Mutating an antibody against ribosomal protein uL24

The target is large ribosomal subunit protein uL24 from Treponema pallidum subsp. pallidum.

Target sequence, whose residues carry no prefix: MGKTVKIRKDDMVLVIAGKDRGKRGAVLRVLRDVDRVLVQGLNMRKKTIRRKSAQDEGGIMEVEAPIHISNVMIMGKKGPTRVGYRMENGKKVRVCRKTGEVL

Starting antibody Fv, with heavy (H:) and light (L:) chains each numbered sequentially: VH: QVQLVQSGAEVKKPGASVKVSCKASGYTFTSDFMHWVRQAPGQGLEWMGRIYPKIGYIKYAPRLQDRVTMTRDTSTSTVYMELSSLRSEDTAVYYCARWISARFYDDDGMDYWGQGTTVTVSS VL: DVVMTQSPLSLPVTLGQPASISCKSSQSLLYFGIFEALNWFQQRPGQSPRRLIYKASTRDSGVPDRFSGSGSGTDFTLKISRVEAEDVGVYYCMQELFTPGTFGQGTRLEIK

Predicted starting complex, target first:
């Protein structure tokens, strides 16, 4: 659906809630249907797989779990920022609301 | 048109190393993950790892992680896979491939594969 | 490692007839209630692999509509409604929700 997306792939974001609060990372993906993002190395889920047979090697599996977009903020030059918008050359661009910098 | 062009076939002795290159063109090189997959003669596919070239974010298959190194050179749009301490079991065709991870469903990218690089490890 | 088990491993099919390939995963591939993280790949003789299906049921661009995927949790199926000569090859299911990514053993489809 055509939601305006505040957070985009490759944005640097700060996690502002939960166990990873205060940590930063690049957005690997935006899951628009559920308003979540995957952030590099954050919100990691580990699952230990027990060996059930000689053929089953077991091990540890890790994956980035989704983080709701309300729990992250885009990093601007002067720190985390809210997203504003401006028209440039007929295109809507994201800007830092306080400084006007293009994000 | 997207292309992934790999370096040529290699013959190595056990204990040596091999470095395979994969040069991308026709898309924004840094925009998605590059995977490495190998296939031993007459056998199935084995995932070796992936790299996100823009930030150098890498995951290796754990059983290979002590011998595999993946790097990239964004100025030449090239990723590299180096496998050390080669064994005869490492004889395979090595592919680089770009495809969107299934957990990243919002992207509609097609997959693209290199032509494969045959690495033969023999004494 | 997540084990991906395919059946059958060999699948002779008469031209124009349907084909069905099963894939079972040792772990649920449902990604946080959002989608099934299961891929299907095709490898024609002498060629690099090609992805056909992702998210269990979504066809990649340019894949003919005679290919369909279905399933949930741990049980998945790839179907070809009418097999054509160009469909000869090996079909792999694959997950990469968990590291390492893992492929099934492959199903060799042949025209009999």
């Amino acid at each position: 659906m055509g939601k305006t997306v505040k957070i985009r792939k490759d944005d640097m974001v700060l996690v502002i809630a939960g166990k990873d609060r205060g940590k930063r990372g690049a957005v690997l993906r935006v899951l628009r249907d559920v308003d979540r993002v995957l952030v590099q190395g954050l919100n990691m889920r580990k699952k230990t797989i027990r060996r059930k047979s000689a053929q089953d090697e077991g091990g540890i599996m890790e994956v980035e779990a989704p983080i709701h977009i309300s729990n992250v903020m885009i990093m601007g030059k002067k720190g985390p920022t809210r997203v504003g918008y401006r028209m440039e050359n007929g295109k809507k661009v994201r800007v830092c609301r306080k400084t006007g910098e293009v994000l | 048109q997207v292309q992934l062009v790999q370096s040529g076939a290699e013959v190595k002795k056990p204990g040596a190393s091999v470095k395979v290159s994969c040069k991308a063109s026709g898309y924004t090189f840094t925009s998605d993950f590059m995977h490495w997959v190998r296939q031993a003669p007459g056998q199935g596919l084995e995932w070796m790892g992936r790299i996100y070239p823009k930030i150098g974010y890498i995951k290796y298959a754990p059983r290979l992680q002590d011998r595999v190194t993946m790097t990239r050179d964004t100025s030449t749009s090239t990723v590299y896979m180096e496998l050390s301490s080669l064994r005869s079991e490492d004889t395979a065709v090595y592919y680089c491939a770009r495809w969107i991870s299934a957990r990243f469903y919002d992207d509609d990218g097609m997959d693209y594969w290199g032509q494969g690089t045959t690495v033969t490890v023999s004494s | 490692d997540v084990v991906m088990t395919q059946s059958p491993l060999s699948l002779p099919v008469t031209l124009g007839q349907p084909a069905s390939i099963s894939c079972k995963s040792s772990q649920s591939l449902l990604y946080f209630g959002i989608f099934e993280a299961l891929n299907w790949f095709q490898q024609r003789p002498g060629q690099s692999p090609r992805r056909l299906i992702y998210k269990a049921s979504t066809r990649d661009s340019g894949v003919p509509d005679r290919f369909s995927g279905s399933g949930s949790g741990t049980d998945f199926t790839l179907k070809i409604s009418r097999v054509e000569a160009e469909d000869v090859g090996v079909y792999y299911c694959m997950q990469e929700l968990f590291t390492p990514g893992t492929f099934g053993q492959g199903t060799r489809l042949e025209i009999k």

Every structure and binding outcome here is computed rather than measured.

Step 1. What do H:W99F, H:F104Y and L:E96D do to predicted affinity?

Result: They leave it about the same. In CDR-H3, H:F104 rests against R29, while the tyrosine also reaches L28 and L38 and hydrogen-bonds to E64. The other two positions make no lasting contact before or after. Elsewhere some packing is gained, but L:I34 leaves V34. The start remains the running best.

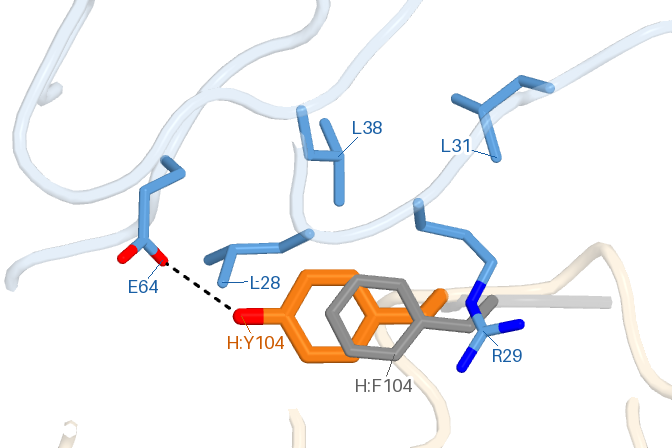
H:F104Y near L28, R29, L38 and E64, with the old side chain gray, the new one orange and target residues blue. Dashes in these pictures mark polar contacts in a single prediction; the text goes by what most predictions agree on, which may be fewer bonds.

Step 2. For predicted binding, is the variant with H:K54R, H:R103E and H:D107W an upgrade or a downgrade?

Result: A downgrade. Beforehand, H:K54 forms a salt bridge with D10, H:R103 grazes L31 and L38, and H:D107 has no regular partner. The variant cannot be placed reliably. Arginine keeps the charge that suits D10, so the charge reversal or the bulky tryptophan may be the greater problem.

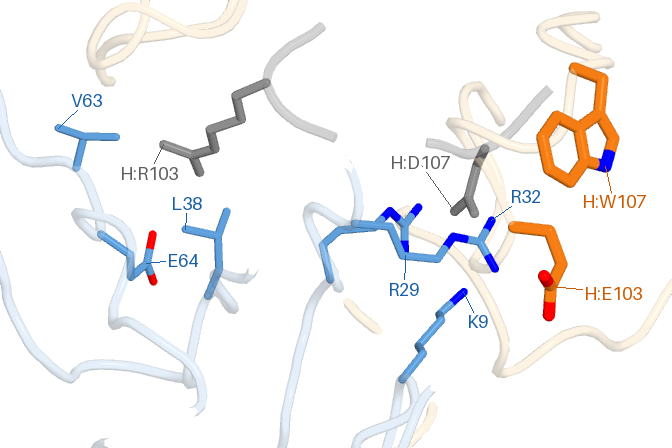
H:R103E and H:D107W, overlaid on the earlier pose near R29, L38 and E64.

Step 3. Do H:D32G, H:I100W and L:I34Y count as gain, loss or neutral for modelled binding?

Result: Loss. L:I34 originally packs against V34, H:D32 brushes K9, and H:I100 makes no steady contact. The new arrangement is uncertain, but two larger rings and a flexible glycine could reshape the loops.

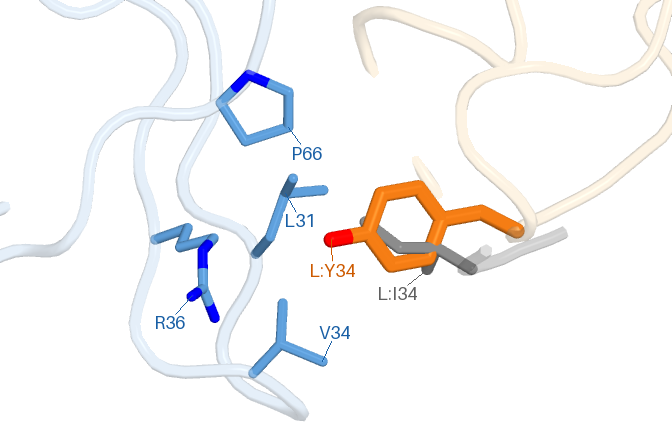
L:I34Y beside L31, V34, R36 and P66.

Step 4. Should we expect H:Y57L, H:R103F and H:D106N to leave binding intact, or change it?

Result: Change it, for the worse, with no dependable pose predicted. H:Y57 in CDR-H2 lies against L28 and Q40 and hydrogen-bonds to E64, whereas the other two only skim the target. Leucine lacks both ring and hydroxyl, making it a plausible culprit.

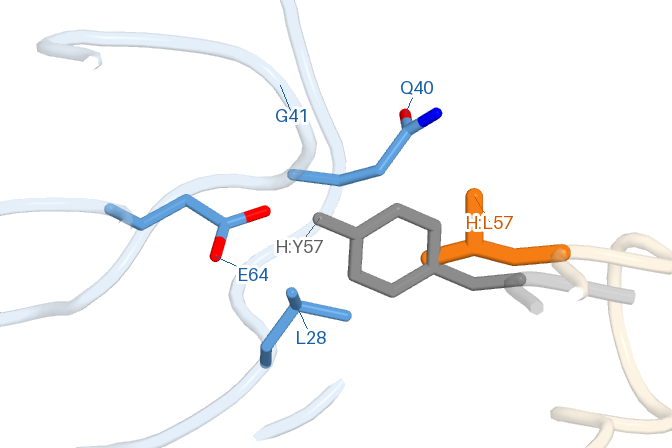
H:Y57L among L28, Q40, G41 and E64.

Step 5. What do H:Y52Q, H:K54N and H:Y57E do to computed affinity?

Result: They lower it. H:Y52 and H:K54 hold D10 through a hydrogen bond and a salt bridge, and asparagine cannot supply that charge. The new contacts are unresolved, though glutamate replacing H:Y57 might also repel E64.

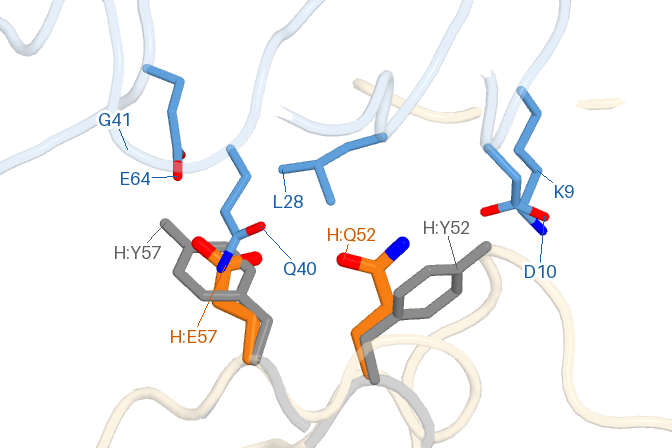
H:Y57E and H:Y52Q, overlaid on the earlier pose near D10, Q40 and E64.

Step 6. Are H:F104V, L:L97D and L:F98H a predicted upgrade or downgrade?

Result: A downgrade, without a clear binding position. H:F104 covers R29, while in CDR-L3, L:F98 meets K47 and M61 and L:L97 grazes V63. Smaller or more polar replacements probably suit this largely nonpolar packing less well.

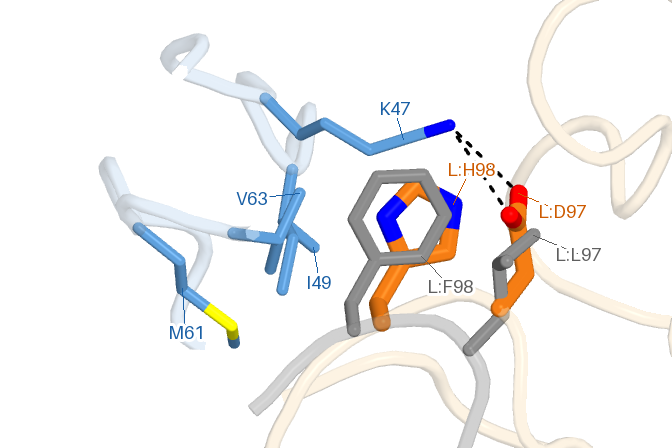
L:F98H and L:L97D beside K47, I49, M61 and V63.

Step 7. Is the modelled effect of H:F33G, H:Y57H and L:Q27Y gain, loss or neutral?

Result: Loss. H:F33 lightly touches L28, and L:Q27 hydrogen-bonds to K47 and leans on I49. That bond may be forfeited, and histidine may not reach E64 as H:Y57 does, but the variant's structure is too uncertain to tell.

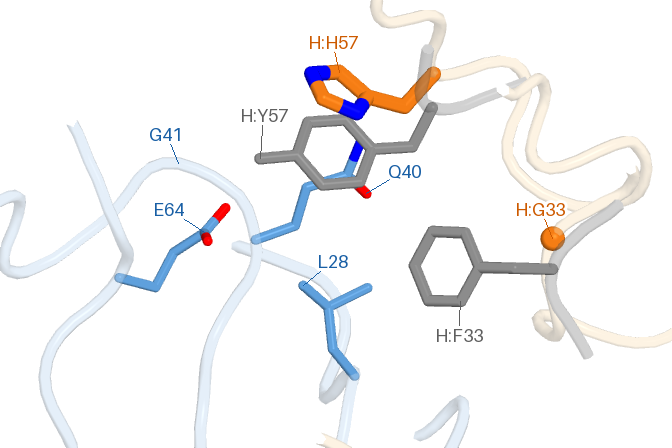
H:Y57H and H:F33G near L28, Q40, G41 and E64.

Step 8. Should H:I100L, H:Y105F and L:I34L leave predicted binding intact, or change it?

Result: Change it, for the worse, and no reliable pose emerges. H:Y105 originally sits against D33 and L:I34 against V34, while H:I100 has no steady partner. These contacts do not explain why such conservative mutations hurt.

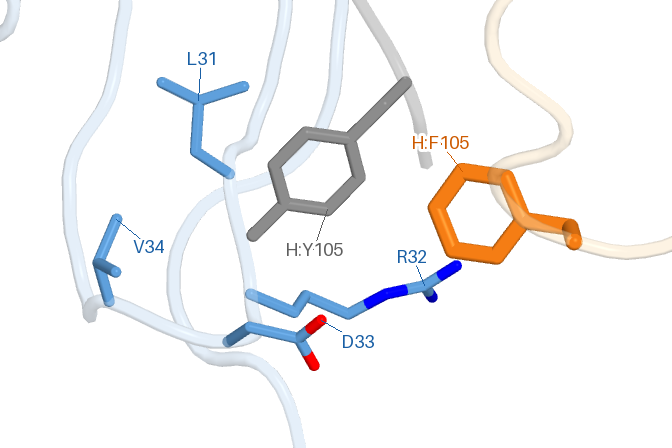
H:Y105F, overlaid on the earlier pose near R32, D33 and V34.

Step 9. What do H:F33Y, H:K59H and L:F32L do to predicted affinity?

Result: They lower it. The two heavy-chain residues have little contact in the running best, but L:F32 in CDR-L1 spreads across R45, A65 and P66. Leucine may cover that patch less well than a flat ring, although its placement is unresolved.

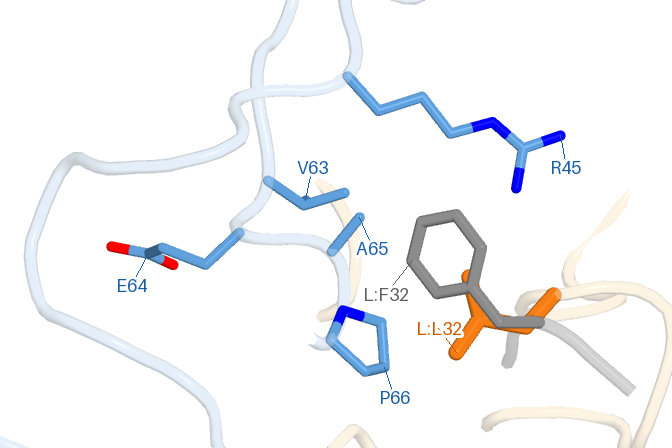
L:F32L beside R45, V63, A65 and P66.

Step 10. For computed binding, are H:S31W, H:F104Y and H:Y105A an upgrade or a downgrade?

Result: An upgrade, and all three enter the running best. H:W31 keeps the backbone hydrogen bond to K9, H:Y104 still rests on R29, and H:A105 gives up D33. Elsewhere H:I55 gains A26, H:Y52 leaves K9, and L:Q27 loses its bond to K47. This exchange offers no obvious cause, and no single mutation can take the credit.

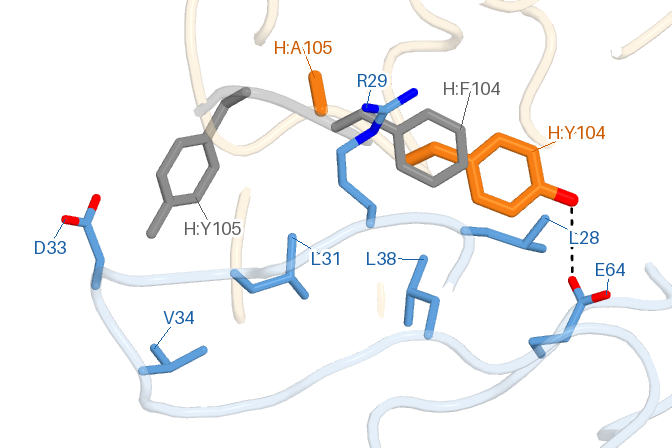
H:F104Y and H:Y105A near L28, R29, D33 and E64.

Step 11. Do H:Y104W, H:D106S and L:F32Y count as gain, loss or neutral for predicted binding?

Result: A large loss, with no trustworthy pose. H:Y104 contacts R29, L:F32 fits against R45, V63, A65 and P66, and H:D106 has no stable partner. Both aromatic sites keep a ring, so the added bulk or hydroxyl may fit poorly.

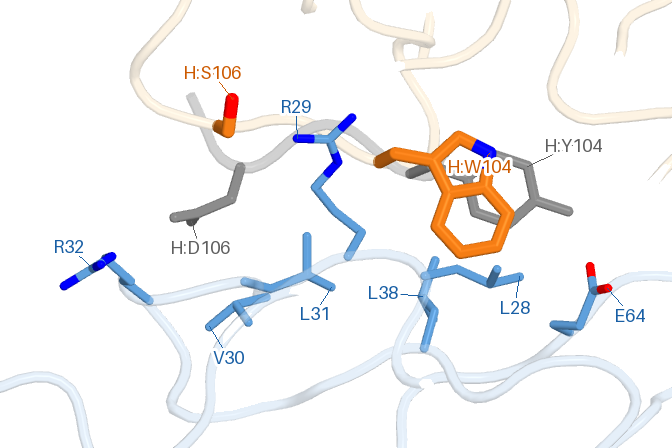
H:Y104W and H:D106S near L28, R29, R32 and E64.

Step 12. Should we expect H:Y104N, L:Y31H and L:I34L to preserve binding, or change it?

Result: Change it, much for the worse, leaving the predicted complex poorly defined. L:Y31 ordinarily meets L38 and P66 and hydrogen-bonds to the E64 backbone, with L:I34 nearby on V34 and P66. Smaller polar residues replacing both tyrosines could weaken packing there and at R29.

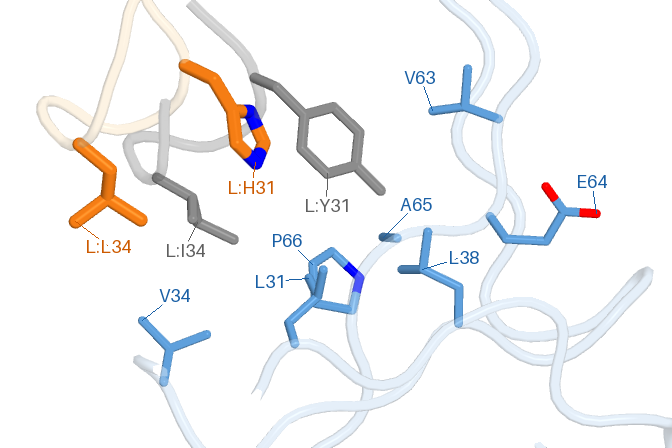
L:Y31H and L:I34L, overlaid on the earlier pose near V34, L38 and P66.

Step 13. What do H:I55N, L:Y31M and L:I34Y do to modelled affinity?

Result: They lower it. H:I55 provides a nonpolar surface for A26 and Q40, which asparagine would mimic poorly. Removing a ring near L38 and adding one near V34 may also disturb CDR-L1, but the new contacts cannot be established.

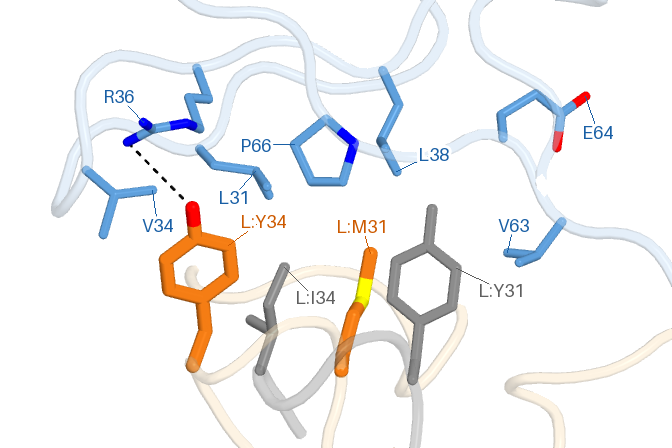
L:I34Y and L:Y31M beside V34, L38, E64 and P66.

Step 14. Are H:D32G, L:F32R and L:F98I a predicted upgrade or downgrade?

Result: A steep downgrade, with no settled placement. In the running best, H:D32 forms salt bridges with K9 and R29, and L:F98 touches I49 and M61. Glycine removes that charge and isoleucine that ring. Arginine replacing L:F32 may be especially awkward, bringing positive charge to a mostly nonpolar patch beside R45.

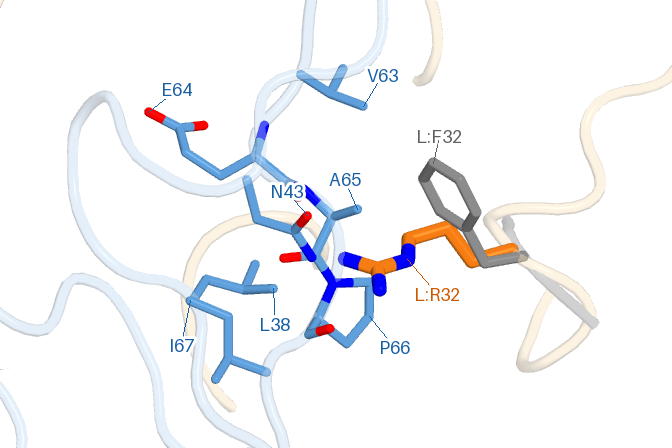
L:F32R, overlaid on the earlier pose near V63, A65 and P66.

Step 15. Is the computed effect of H:Y104A, L:Q27M and L:I34V gain, loss or neutral?

Result: A large loss. H:Y104 meets R29, L:Q27 meets I49, and L:I34 meets V34 and P66. The variant's geometry is unclear, but alanine and valine both leave less side chain for packing, which plausibly loosens the fit.

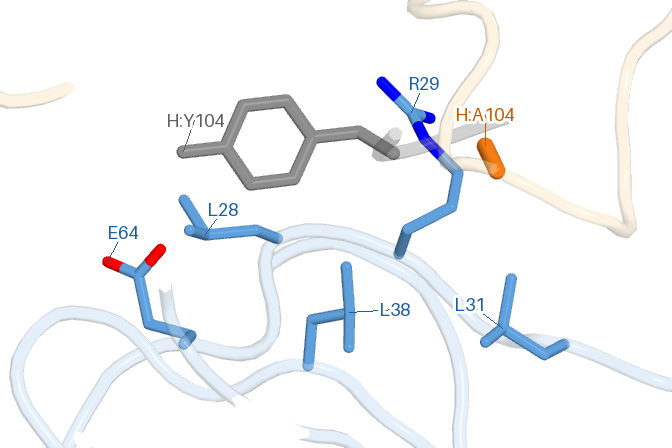
H:Y104A, overlaid on the earlier pose near L28, R29, L38 and E64.

Step 16. Should H:W31S, H:D32Y and H:A105Y leave predicted binding intact, or change it?

Result: Change it, for the better, giving a new running best. Two mutations restore starting residues: H:S31 now only brushes K9, and H:Y105 gains a backbone hydrogen bond to R29. H:Y32 makes no steady contact, so the aspartate's salt bridges appear dispensable. H:A102 also gains a backbone bond to R29 and H:Y57 bonds to the G41 backbone, while H:Y104, L:Q27 and L:I34 lose some packing. The benefit may come from the loops resettling.

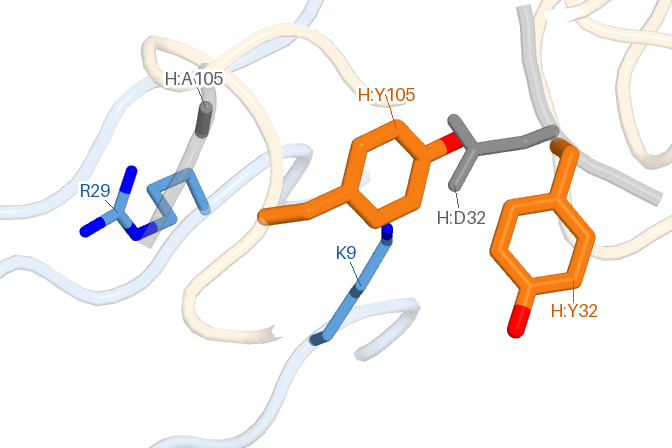
H:A105Y and H:D32Y near K9 and R29, with the old binder overlaid on the new pose.

Step 17. What do H:K59F, H:A102E and L:T99Y do to predicted affinity?

Result: They lower it. H:K59 now has a salt bridge to E62, which phenylalanine loses. L:T99 pairs backbone to backbone with E62, whereas L:Y99 pairs with M61 and packs against M44 and V63. H:E102 retains the backbone bond to R29. Elsewhere L:Q27 loses its bond to K47, so the added packing may not repay the lost polar contacts.

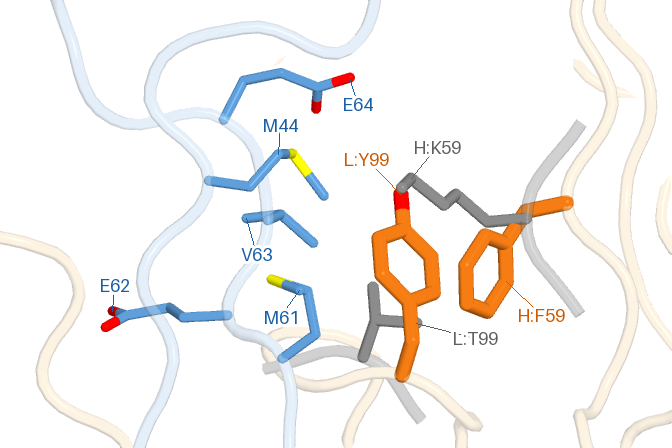
L:T99Y and H:K59F beside M44, M61, E62 and V63.

Step 18. For modelled binding, are H:I100L, L:Y31F and L:I34L an upgrade or a downgrade?

Result: An upgrade, and all three are kept. L:L34 packs against L31 and V34, which isoleucine only grazes. L:F31 retains L38 but loses V63, P66 and the E64 backbone bond, while H:L100 still has no steady partner. Better nonpolar fit may outweigh these losses. However, both leucine mutations also appear in the predicted loss at step 8, so their value probably depends on the surrounding residues.

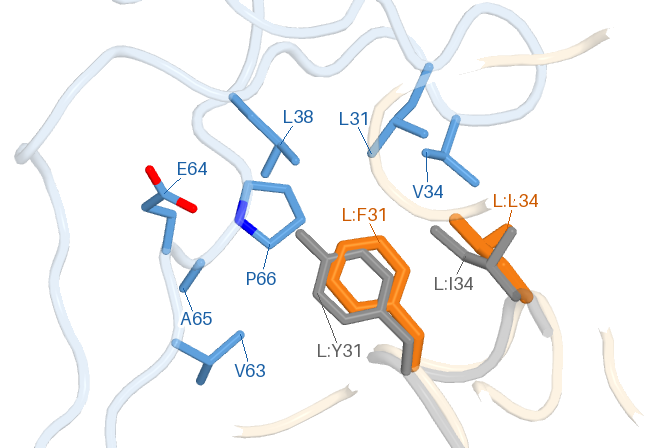
L:Y31F and L:I34L near L31, V34, L38 and E64.

The best design overall comes from step 18 and differs from the start by H:D32Y, H:I100L, H:F104Y, L:Y31F and L:I34L. It is predicted to bind far better, with moderate confidence in the interface.

Its sequence is: VH: QVQLVQSGAEVKKPGASVKVSCKASGYTFTSYFMHWVRQAPGQGLEWMGRIYPKIGYIKYAPRLQDRVTMTRDTSTSTVYMELSSLRSEDTAVYYCARWLSARYYDDDGMDYWGQGTTVTVSS VL: DVVMTQSPLSLPVTLGQPASISCKSSQSLLFFGLFEALNWFQQRPGQSPRRLIYKASTRDSGVPDRFSGSGSGTDFTLKISRVEAEDVGVYYCMQELFTPGTFGQGTRLEIK

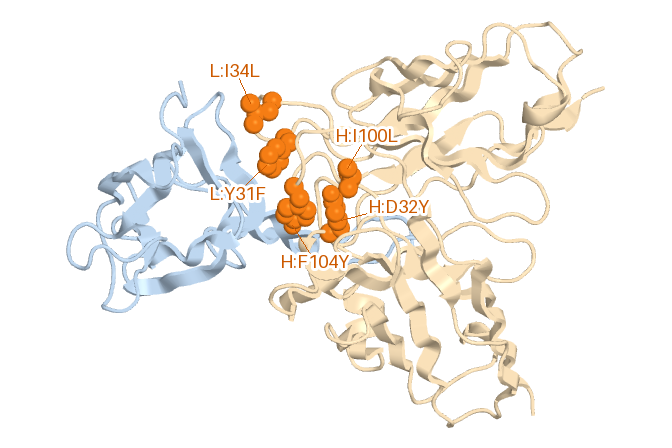
The final complex, with the target pale blue, the binder pale orange and side chains that differ from the start as orange spheres.

For this target, the predictions favor nonpolar packing surrounded by matched charges. In the heavy chain, tyrosines H:Y57 and H:Y104 cover L28 and hydrogen-bond to E64, H:I55 meets A26 and Q40, and H:Y52 and H:K54 hold D10. Salt bridges also join H:K59 to E62, H:R103 to E64 and H:D106 to R29.

In the light chain, they favor phenylalanines at L:F31, L:F32 and L:F98, facing L38, the V63/A65/P66 patch and M61 respectively. An aliphatic L:L34 suits L31 and V34, while L:Q27 bonds to K47 and the L:T99 backbone pairs with E62.

The predictions argue against replacing H:Y57, exchanging the contacting rings for small or charged residues, and removing the partners of D10 and E62. Because the mutations come in groups, each of these preferences remains an inference.